# A Nanobody at the Helical Face of an Acyl-CoA-Binding Protein

The target is an acyl-CoA-binding protein homolog from Opiinae, or possibly one domain of it. The site is largely helical, mixing aliphatic and aromatic side chains with charged ones. The binder is a 123-residue nanobody. Every structure and binding outcome here comes from computation, not measurement.

Target sequence: MSLDQDFLKAAESVRNLAKRLLEVDALEFYALYKQATFGDINIERSSAKDHPAKAKWDQWNKKKGMSKDDAKKAYISFVNSTLPKYK

Starting nanobody: QVQLQESGGGLVQAGGSLRLSCTASGRTSNIQGMGWFRQAPGKEREFVATVSWSGGSTDYADSVKGRFTISRDNAKNTVYLQMNSLKPEDTAVYYCAAQDYRGIFRASLMDYWGQGTQVTVSS

This is the structural model for those sequences.
Amino acid sequence: MSLDQDFLKAAESVRNLAKRLLEVDALEFYALYKQATFGDINIERSSAKDHPAKAKWDQWNKKKGMSKDDAKKAYISFVNSTLPKYK
Amino acid sequence: QVQLQESGGGLVQAGGSLRLSCTASGRTSNIQGMGWFRQAPGKEREFVATVSWSGGSTDYADSVKGRFTISRDNAKNTVYLQMNSLKPEDTAVYYCAAQDYRGIFRASLMDYWGQGTQVTVSS
């Protein structure tokens, strides 16, 4: 199974636990997914108009420099280490 | 970027029905899910319904299950919210939201928001 297929499968398993995820974990999954699909954040922090939007911006910005493929691998690794605590 | 445009809001008597639409335009190829939140005066914005682009799976807030149905038309980049058996408690501004990431459908994590459409249910 390709890296892309493994990544998408991992993302689907996070969605299946959606209601139980702590916000801190949900934000990390968000940031890694965005880095994996869009690469480095390309919007200004000032365009984030409220606290949730700033938190999303800040978390994605922490991934800057990670390649899309490395972000996919990191996403899959984070799913594997994190989902057991929500079973 | 993506723009969301809601339509279909209005005034309706309790027990009645409305159908909301939300059309996405712009760079829509990366949308992974769309859905609806609502906000009544003095209350927090709350989840209503969502549909994923992959597989078409749906989810609903408990307060609307059995009364509301979300559906999609991928060719038109449009989602619909069929709202039946409306109650005064459903009175709110209804916001379309979309995500370009595959994950949970939470207000704090939505990538795009519509301007909102008012739904008022009179007794």

Numbering runs sequentially along each chain and follows no antibody scheme. The nanobody's CDR3 loop supplies most of the starting contacts, reaching from target Leu8 and Ala11 across Ala18 and Glu23 to Tyr30, Tyr33, Lys34 and Lys56. CDR1 meets target Phe38, and CDR2 meets target Arg15 and Lys19.

Each step makes one or two replacements in the parent, the best nanobody up to that point, and is judged against it.

## The flanking loops and the return strand of CDR3

Step 1 combines Gln32→Glu in CDR1 with Asp59→Glu in CDR2, which increases the predicted affinity. Position 32 only grazes target Tyr33, before and after, while position 59 gives up its salt bridge to target Lys19. Binder Ser57 also loses its hydrogen bond to target Arg15, but binder Arg102 and Ile104 gain contact with target Glu12 and Val14, respectively. A better-seated CDR3 may be responsible, though neither replacement can be credited alone. Both are carried forward.

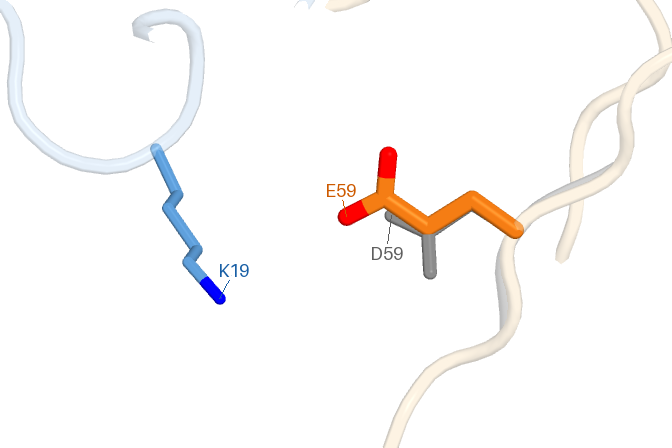
Asp59→Glu near target Lys19, with the old side chain in gray, the new one in orange and target residues in blue. These views use one predicted model apiece and draw its polar contacts as dashes; the discussion ignores those that don't recur across predictions.

Step 2 pairs Arg106→Val with Asp111→Glu, and the variant's computed affinity comes out far behind the parent's. Binder Arg106 hydrogen-bonds to the target backbone at Ala18 and Leu21 and forms a salt bridge with target Glu23; valine merely rests against Ala18. Binder Glu111 keeps the salt bridge to target Lys56 but loses the aspartate's links to target Tyr30 and Lys34. Either broken polar network could account for the drop, and new CDR2 contacts do not make up for it. The parent stays.

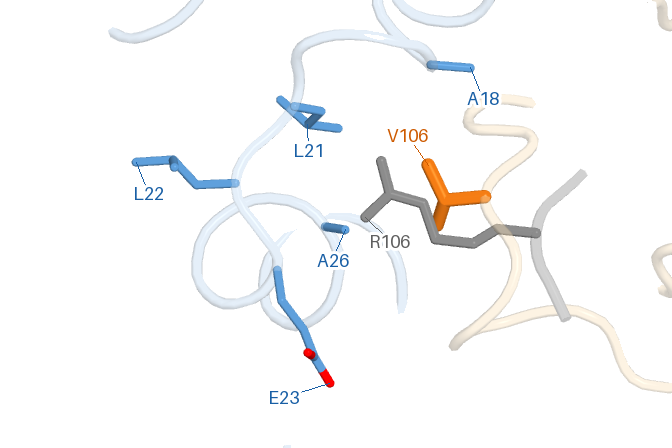
Arg106→Val beside target Ala18, Leu21 and Glu23.

In step 3, Leu109→Lys is predicted to be highly detrimental to binding. Binder Leu109 lies against target Ala26, Tyr30 and Lys56, whereas the variant cannot be placed reliably on the target. Plausibly, a charge is unwelcome on this largely nonpolar patch, especially a positive one beside another lysine. Leucine is retained.

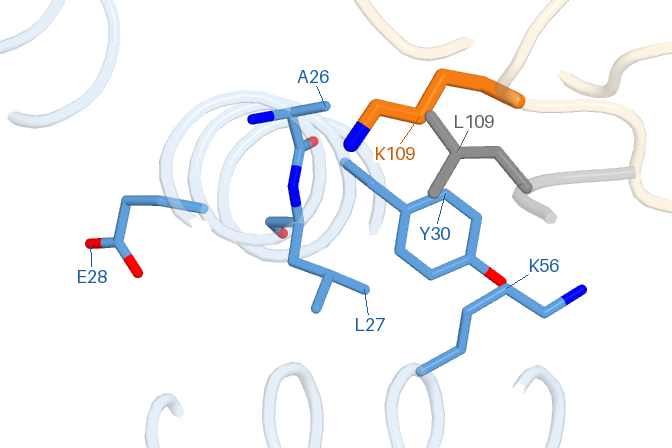
Leu109→Lys, laid onto the parent's pose, near target Ala26, Tyr30 and Lys56.

Step 4 changes the binder by Ser108→Ala, and what follows for predicted binding is impairment. The serine's hydrogen bond to target Glu23 disappears, and alanine only brushes target Pro52 and Lys56. Binder Ile104 and Leu109 also lose contact with target Ala26, and Ile104 with target Val14, so the cost may lie in how the loop settles more than in the missing bond. Serine stays.

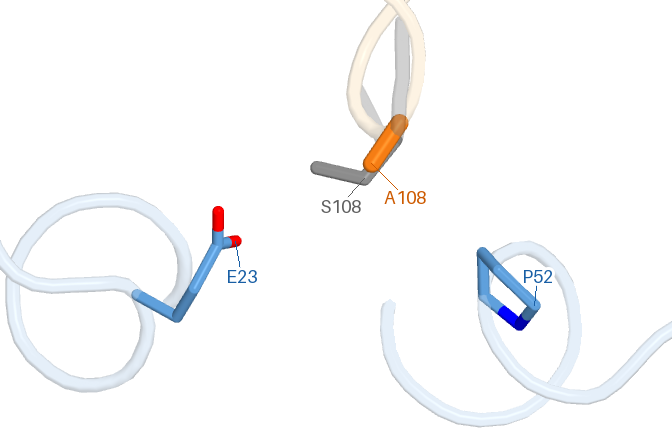
Ser108→Ala between target Glu23 and Pro52.

## The tyrosine face and the nonpolar patch beside it

Under step 5, Tyr101→Ile, predicted affinity goes up. Isoleucine keeps the tyrosine's contacts with target Tyr30 and Tyr33 and adds target Lys34. A compact, branched side chain probably fits better than a ring between those tyrosines and the lysine's hydrocarbon stem. Elsewhere, binder Arg102 is no longer close to the like charge of target Arg15. This variant becomes the parent.

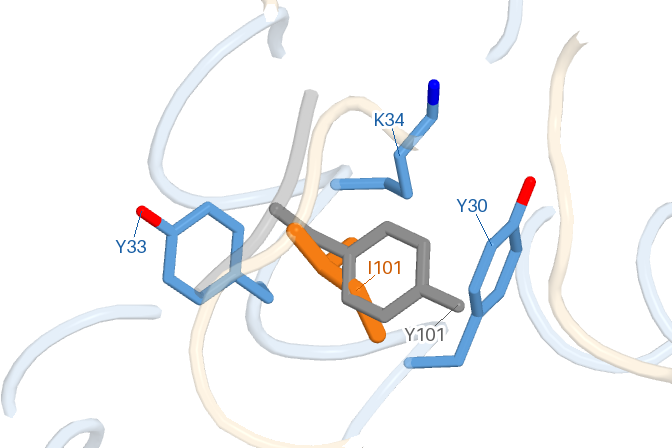
Tyr101→Ile against target Tyr30, Tyr33 and Lys34.

Step 6, Ser57→Gly with Ile104→Val, decreases the modelled affinity. Binder Ser57 has only a marginal contact with target Arg15, which glycine loses. The larger change is at 104, where isoleucine spans target Val14, Ala18, Leu21 and Phe29 and the shorter valine reaches only Leu21. An underfilled hydrophobic patch is the likelier cause, although the pairing leaves this unproven. Neither replacement is kept.

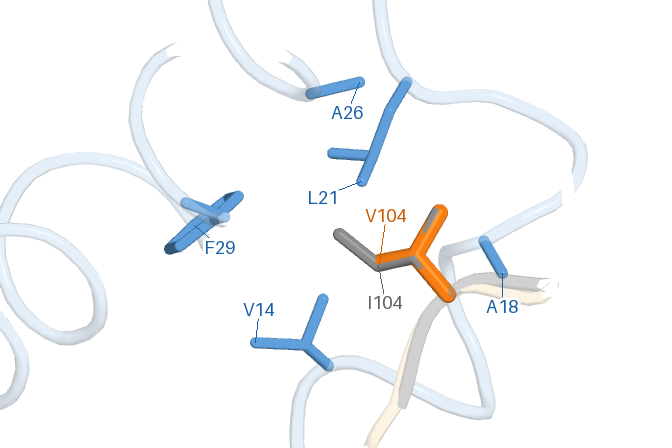
Ile104→Val among target Val14, Ala18, Leu21 and Phe29.

Step 7 introduces Ile101→Phe and Arg102→Gln, and predicted affinity comes out well behind the parent's. Phenylalanine reaches target Phe29 alongside Tyr30 and Tyr33 but lets go of Lys34. Glutamine still meets target Tyr33, yet trades the arginine's salt bridge to target Glu12 for a hydrogen bond and loses target Ala11. Both the ring and the missing charge may contribute. The parent is unchanged.

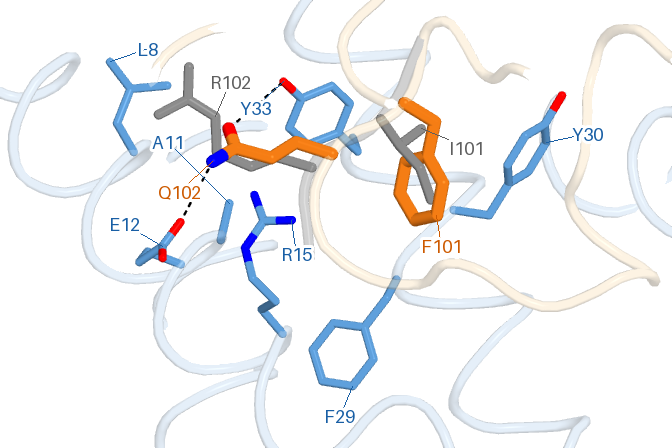
Ile101→Phe and Arg102→Gln near target Glu12, Phe29, Tyr30 and Tyr33.

In step 8, Glu32→Gln with Ile101→Tyr is expected to be strongly detrimental to binding. In the parent, binder Glu32 now hydrogen-bonds to target Tyr33; glutamine, a weaker acceptor, hardly reaches it. Tyrosine at 101 forfeits target Lys34, and binder Ile104 slips off target Val14 and Phe29. The damage cannot be divided between the replacements here, and both are discarded.

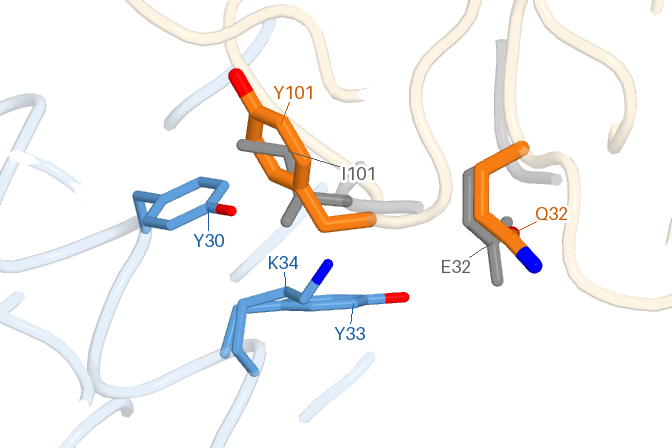
Glu32→Gln and Ile101→Tyr facing target Tyr30, Tyr33 and Lys34.

## The charged margins of the site

Step 9 changes the binder by Ser57→Tyr and Asp100→Glu, and the predicted consequence is enhanced binding. Where serine skims target Arg15, tyrosine lies against it, and aromatic rings are good partners for arginine's flat, charged head. Binder Glu100 preserves the aspartate's salt bridge to target Lys34 and its contact with target Phe38. The visible gain is at 57, but the longer acid may help too. Both enter the parent.

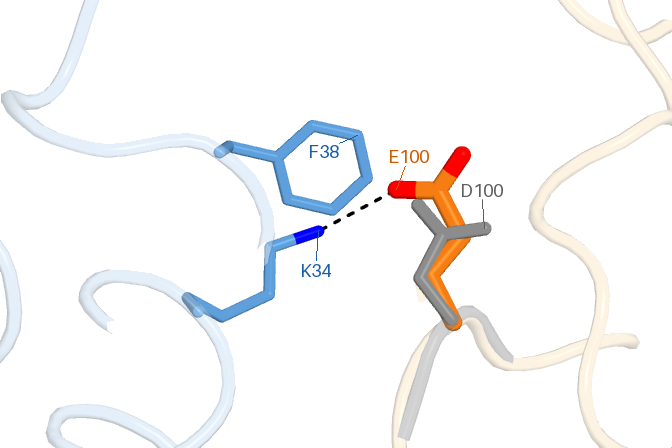
Asp100→Glu beside target Lys34 and Phe38.

Under step 10, Arg106→His, computed affinity goes down sharply. The variant has no dependable modelled position on the target. Histidine is shorter than arginine and mostly uncharged, so it probably cannot bridge the target backbone at Ala18 and Leu21 while pairing with target Glu23. Valine lacks the same abilities, but this time the replacement is isolated. Arginine remains.

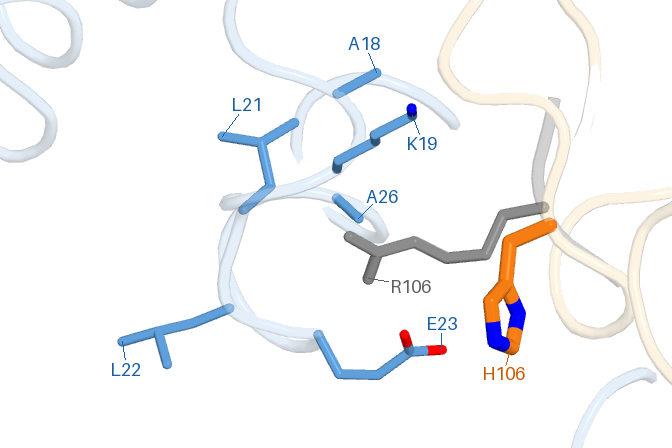
Arg106→His, laid onto the parent's pose, near target Ala18, Leu21 and Glu23.

Step 11, Gln99→Ser, increases the predicted affinity. Neither side chain makes a lasting contact with the target, and the only difference at the interface is that binder Arg102 again approaches target Arg15, a like charge. The contacts do not explain the gain; an effect on the shape of CDR3 is one possibility. Ser99 is carried forward.

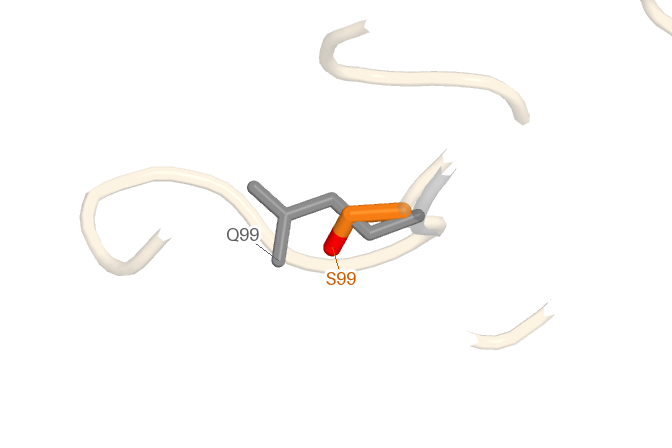
Gln99→Ser, with no target residue close enough to be drawn.

Step 12 makes Ser108→Glu, and modelled affinity comes out about even with the parent's. Like alanine, glutamate loses the hydrogen bond to target Glu23 and only skims target Pro52 and Lys56. Binder Arg106 also loses its salt bridge to Glu23 and its side-on contact with target Leu21. Why these losses are tolerated is unclear, but neither link to Glu23 appears indispensable. With no gain, serine stays.

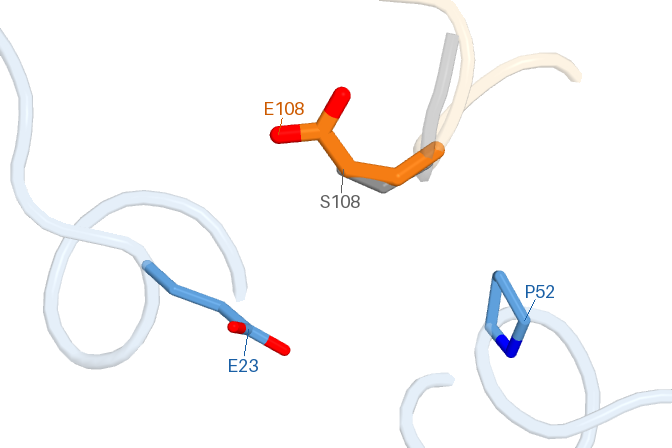
Ser108→Glu between target Glu23 and Pro52.

## The middle of CDR3 against the first helix

In step 13, Gly103→Tyr is predicted to be detrimental to binding. The glycine sits lightly over target Ala11, Val14, Arg15 and Ala18. Tyrosine presses against Ala11, Glu12 and Arg15 and hydrogen-bonds to Glu12, but binder Arg102 loses its own hold on Glu12, salt bridge included. The new side chain seems to gain contacts at its neighbor's expense, and it is not kept.

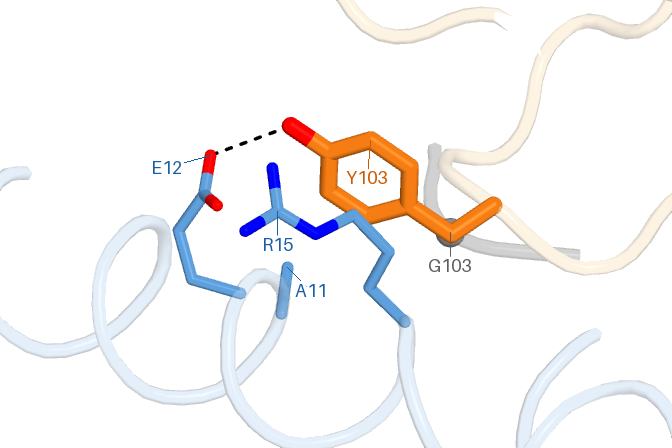
Gly103→Tyr against target Ala11, Glu12 and Arg15.

Step 14 changes the binder by Gly103→Asp, and what follows is a severe predicted impairment. Aspartate touches target Ala11 and forms a salt bridge with target Arg15, yet binder Arg102 again parts from target Glu12. Two very different side chains cause the same disruption, suggesting that the loop needs glycine's small size or backbone freedom here. A negative charge near Glu12 may add to the cost. Glycine is retained.

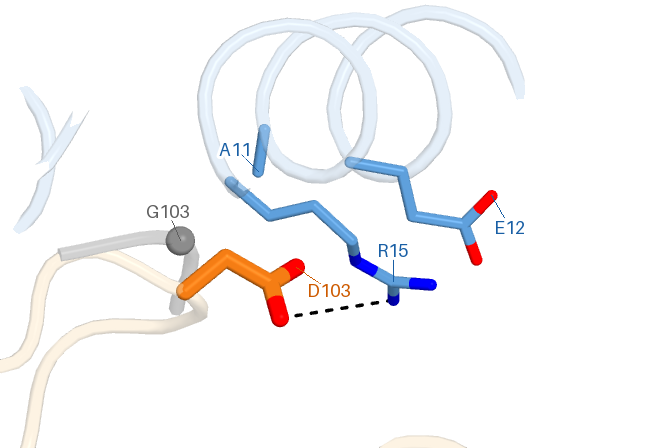
Gly103→Asp near target Ala11, Glu12 and Arg15.

Under step 15, Arg102→Gly, expected affinity goes down. Binder Arg102 stretches across target Ala11, Glu12 and Tyr33 and pairs its charge with Glu12; glycine offers only a backbone hydrogen bond to Tyr33. The arginine's reach and salt bridge apparently outweigh any repulsion from target Arg15, in keeping with the glutamine variant of step 7. The parent stands.

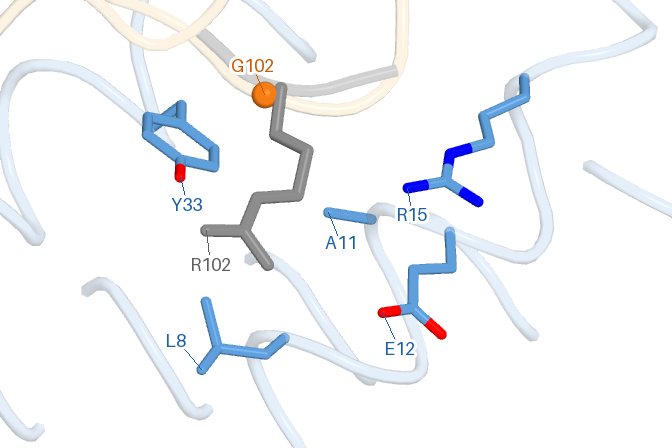
Arg102→Gly beside target Ala11, Glu12, Arg15 and Tyr33.

## The residues around target Tyr30 and Tyr33

Step 16, Ser108→Arg with Leu109→Ile, greatly decreases the predicted affinity. Arginine lies against target Pro52 instead of bonding to target Glu23. Isoleucine keeps target Ala26 and Tyr30 and adds Leu27, but exchanges the leucine's packing against target Lys56 for a backbone hydrogen bond. A positive charge near Lys56 or the altered branching could be at fault, and the pair does not distinguish them. Both are dropped.

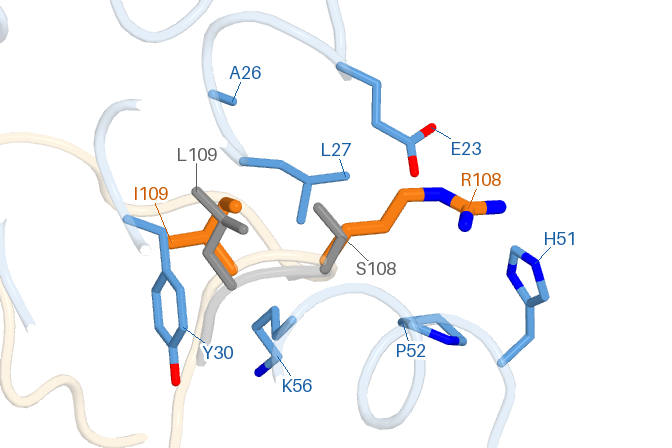
Ser108→Arg and Leu109→Ile near target Glu23, Ala26, Leu27, Tyr30, Pro52 and Lys56.

Step 17 makes Ile101→Tyr on its own, and computed affinity comes out far behind the parent's. The ring still meets target Tyr30 and Tyr33 but loses Lys34, and binder Glu32 no longer nestles against Tyr33. This confirms the preference seen in step 5 and suggests that tyrosine alone could explain step 8. Isoleucine stays.

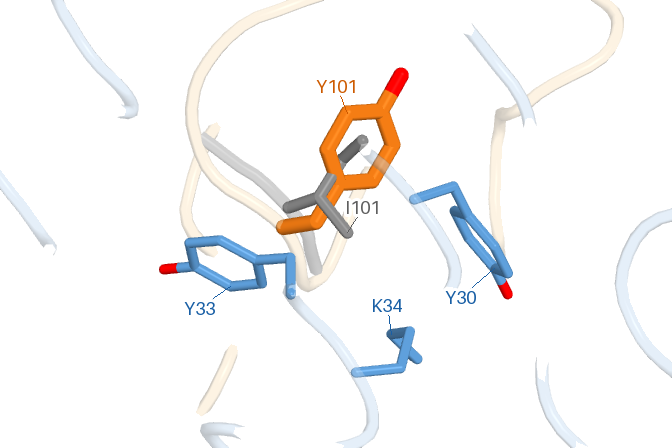
Ile101→Tyr against target Tyr30, Tyr33 and Lys34.

In step 18, Glu32→Pro with Leu109→Lys is predicted to be very detrimental to binding. No trustworthy arrangement of the complex emerges. Proline cannot reproduce the glutamate's hydrogen bond to target Tyr33, and lysine again brings a charge to the patch at target Ala26, Tyr30 and Lys56. Because that lysine alone has a similar effect in step 3, little can be inferred about proline. Neither is adopted.

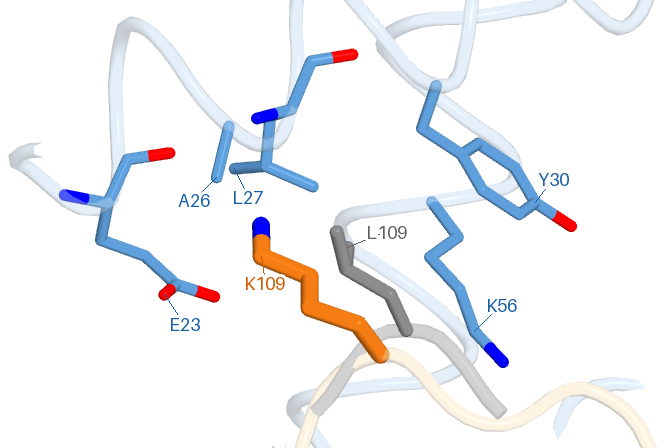
Leu109→Lys, laid onto the parent's pose, near target Ala26, Tyr30 and Lys56.

## The interface as a whole

The best design is the parent established in step 11, carrying Gln32→Glu, Ser57→Tyr, Asp59→Glu, Gln99→Ser, Asp100→Glu and Tyr101→Ile. It is predicted to bind far better than the starting nanobody, and its interface is modelled with confidence. In this complex, binder Glu59 does form a salt bridge with target Lys19.

Final nanobody: QVQLQESGGGLVQAGGSLRLSCTASGRTSNIEGMGWFRQAPGKEREFVATVSWSGGYTEYADSVKGRFTISRDNAKNTVYLQMNSLKPEDTAVYYCAASEIRGIFRASLMDYWGQGTQVTVSS

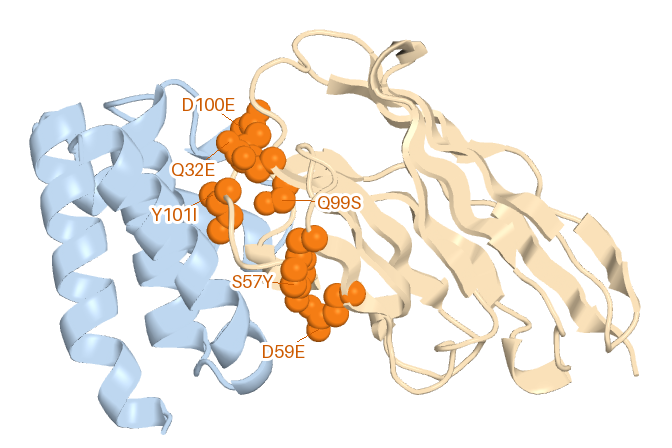
The final complex, with the target in pale blue, the binder in pale orange and the side chains that differ from the start as orange spheres.

The predictions favor a CDR3 with well-fitted aliphatic side chains: binder Ile101 against target Tyr30, Tyr33 and Lys34, Leu109 against target Ala26, Tyr30 and Lys56, and probably the full length of Ile104 against target Val14, Ala18, Leu21 and Phe29. They favor arginine at binder 106, for the target backbone at Ala18 and Leu21 and nearby Glu23, and at 102, for target Glu12, with glycine at 103.

Around this core, the favored design places binder Glu100 and Asp111 at target Lys34, Glu32 at target Tyr33, Glu59 at target Lys19 and Tyr57 at target Arg15, though none of these is tested alone. Serine is preferred to glutamine at binder 99, for no evident reason, and 108 accepts serine or glutamate better than alanine.

The predictions argue against rings at binder 101, lysine at 109, shorter residues at 102 or 106, and added side chains at 103, where even a new hydrogen bond or salt bridge does not repay the contacts it displaces.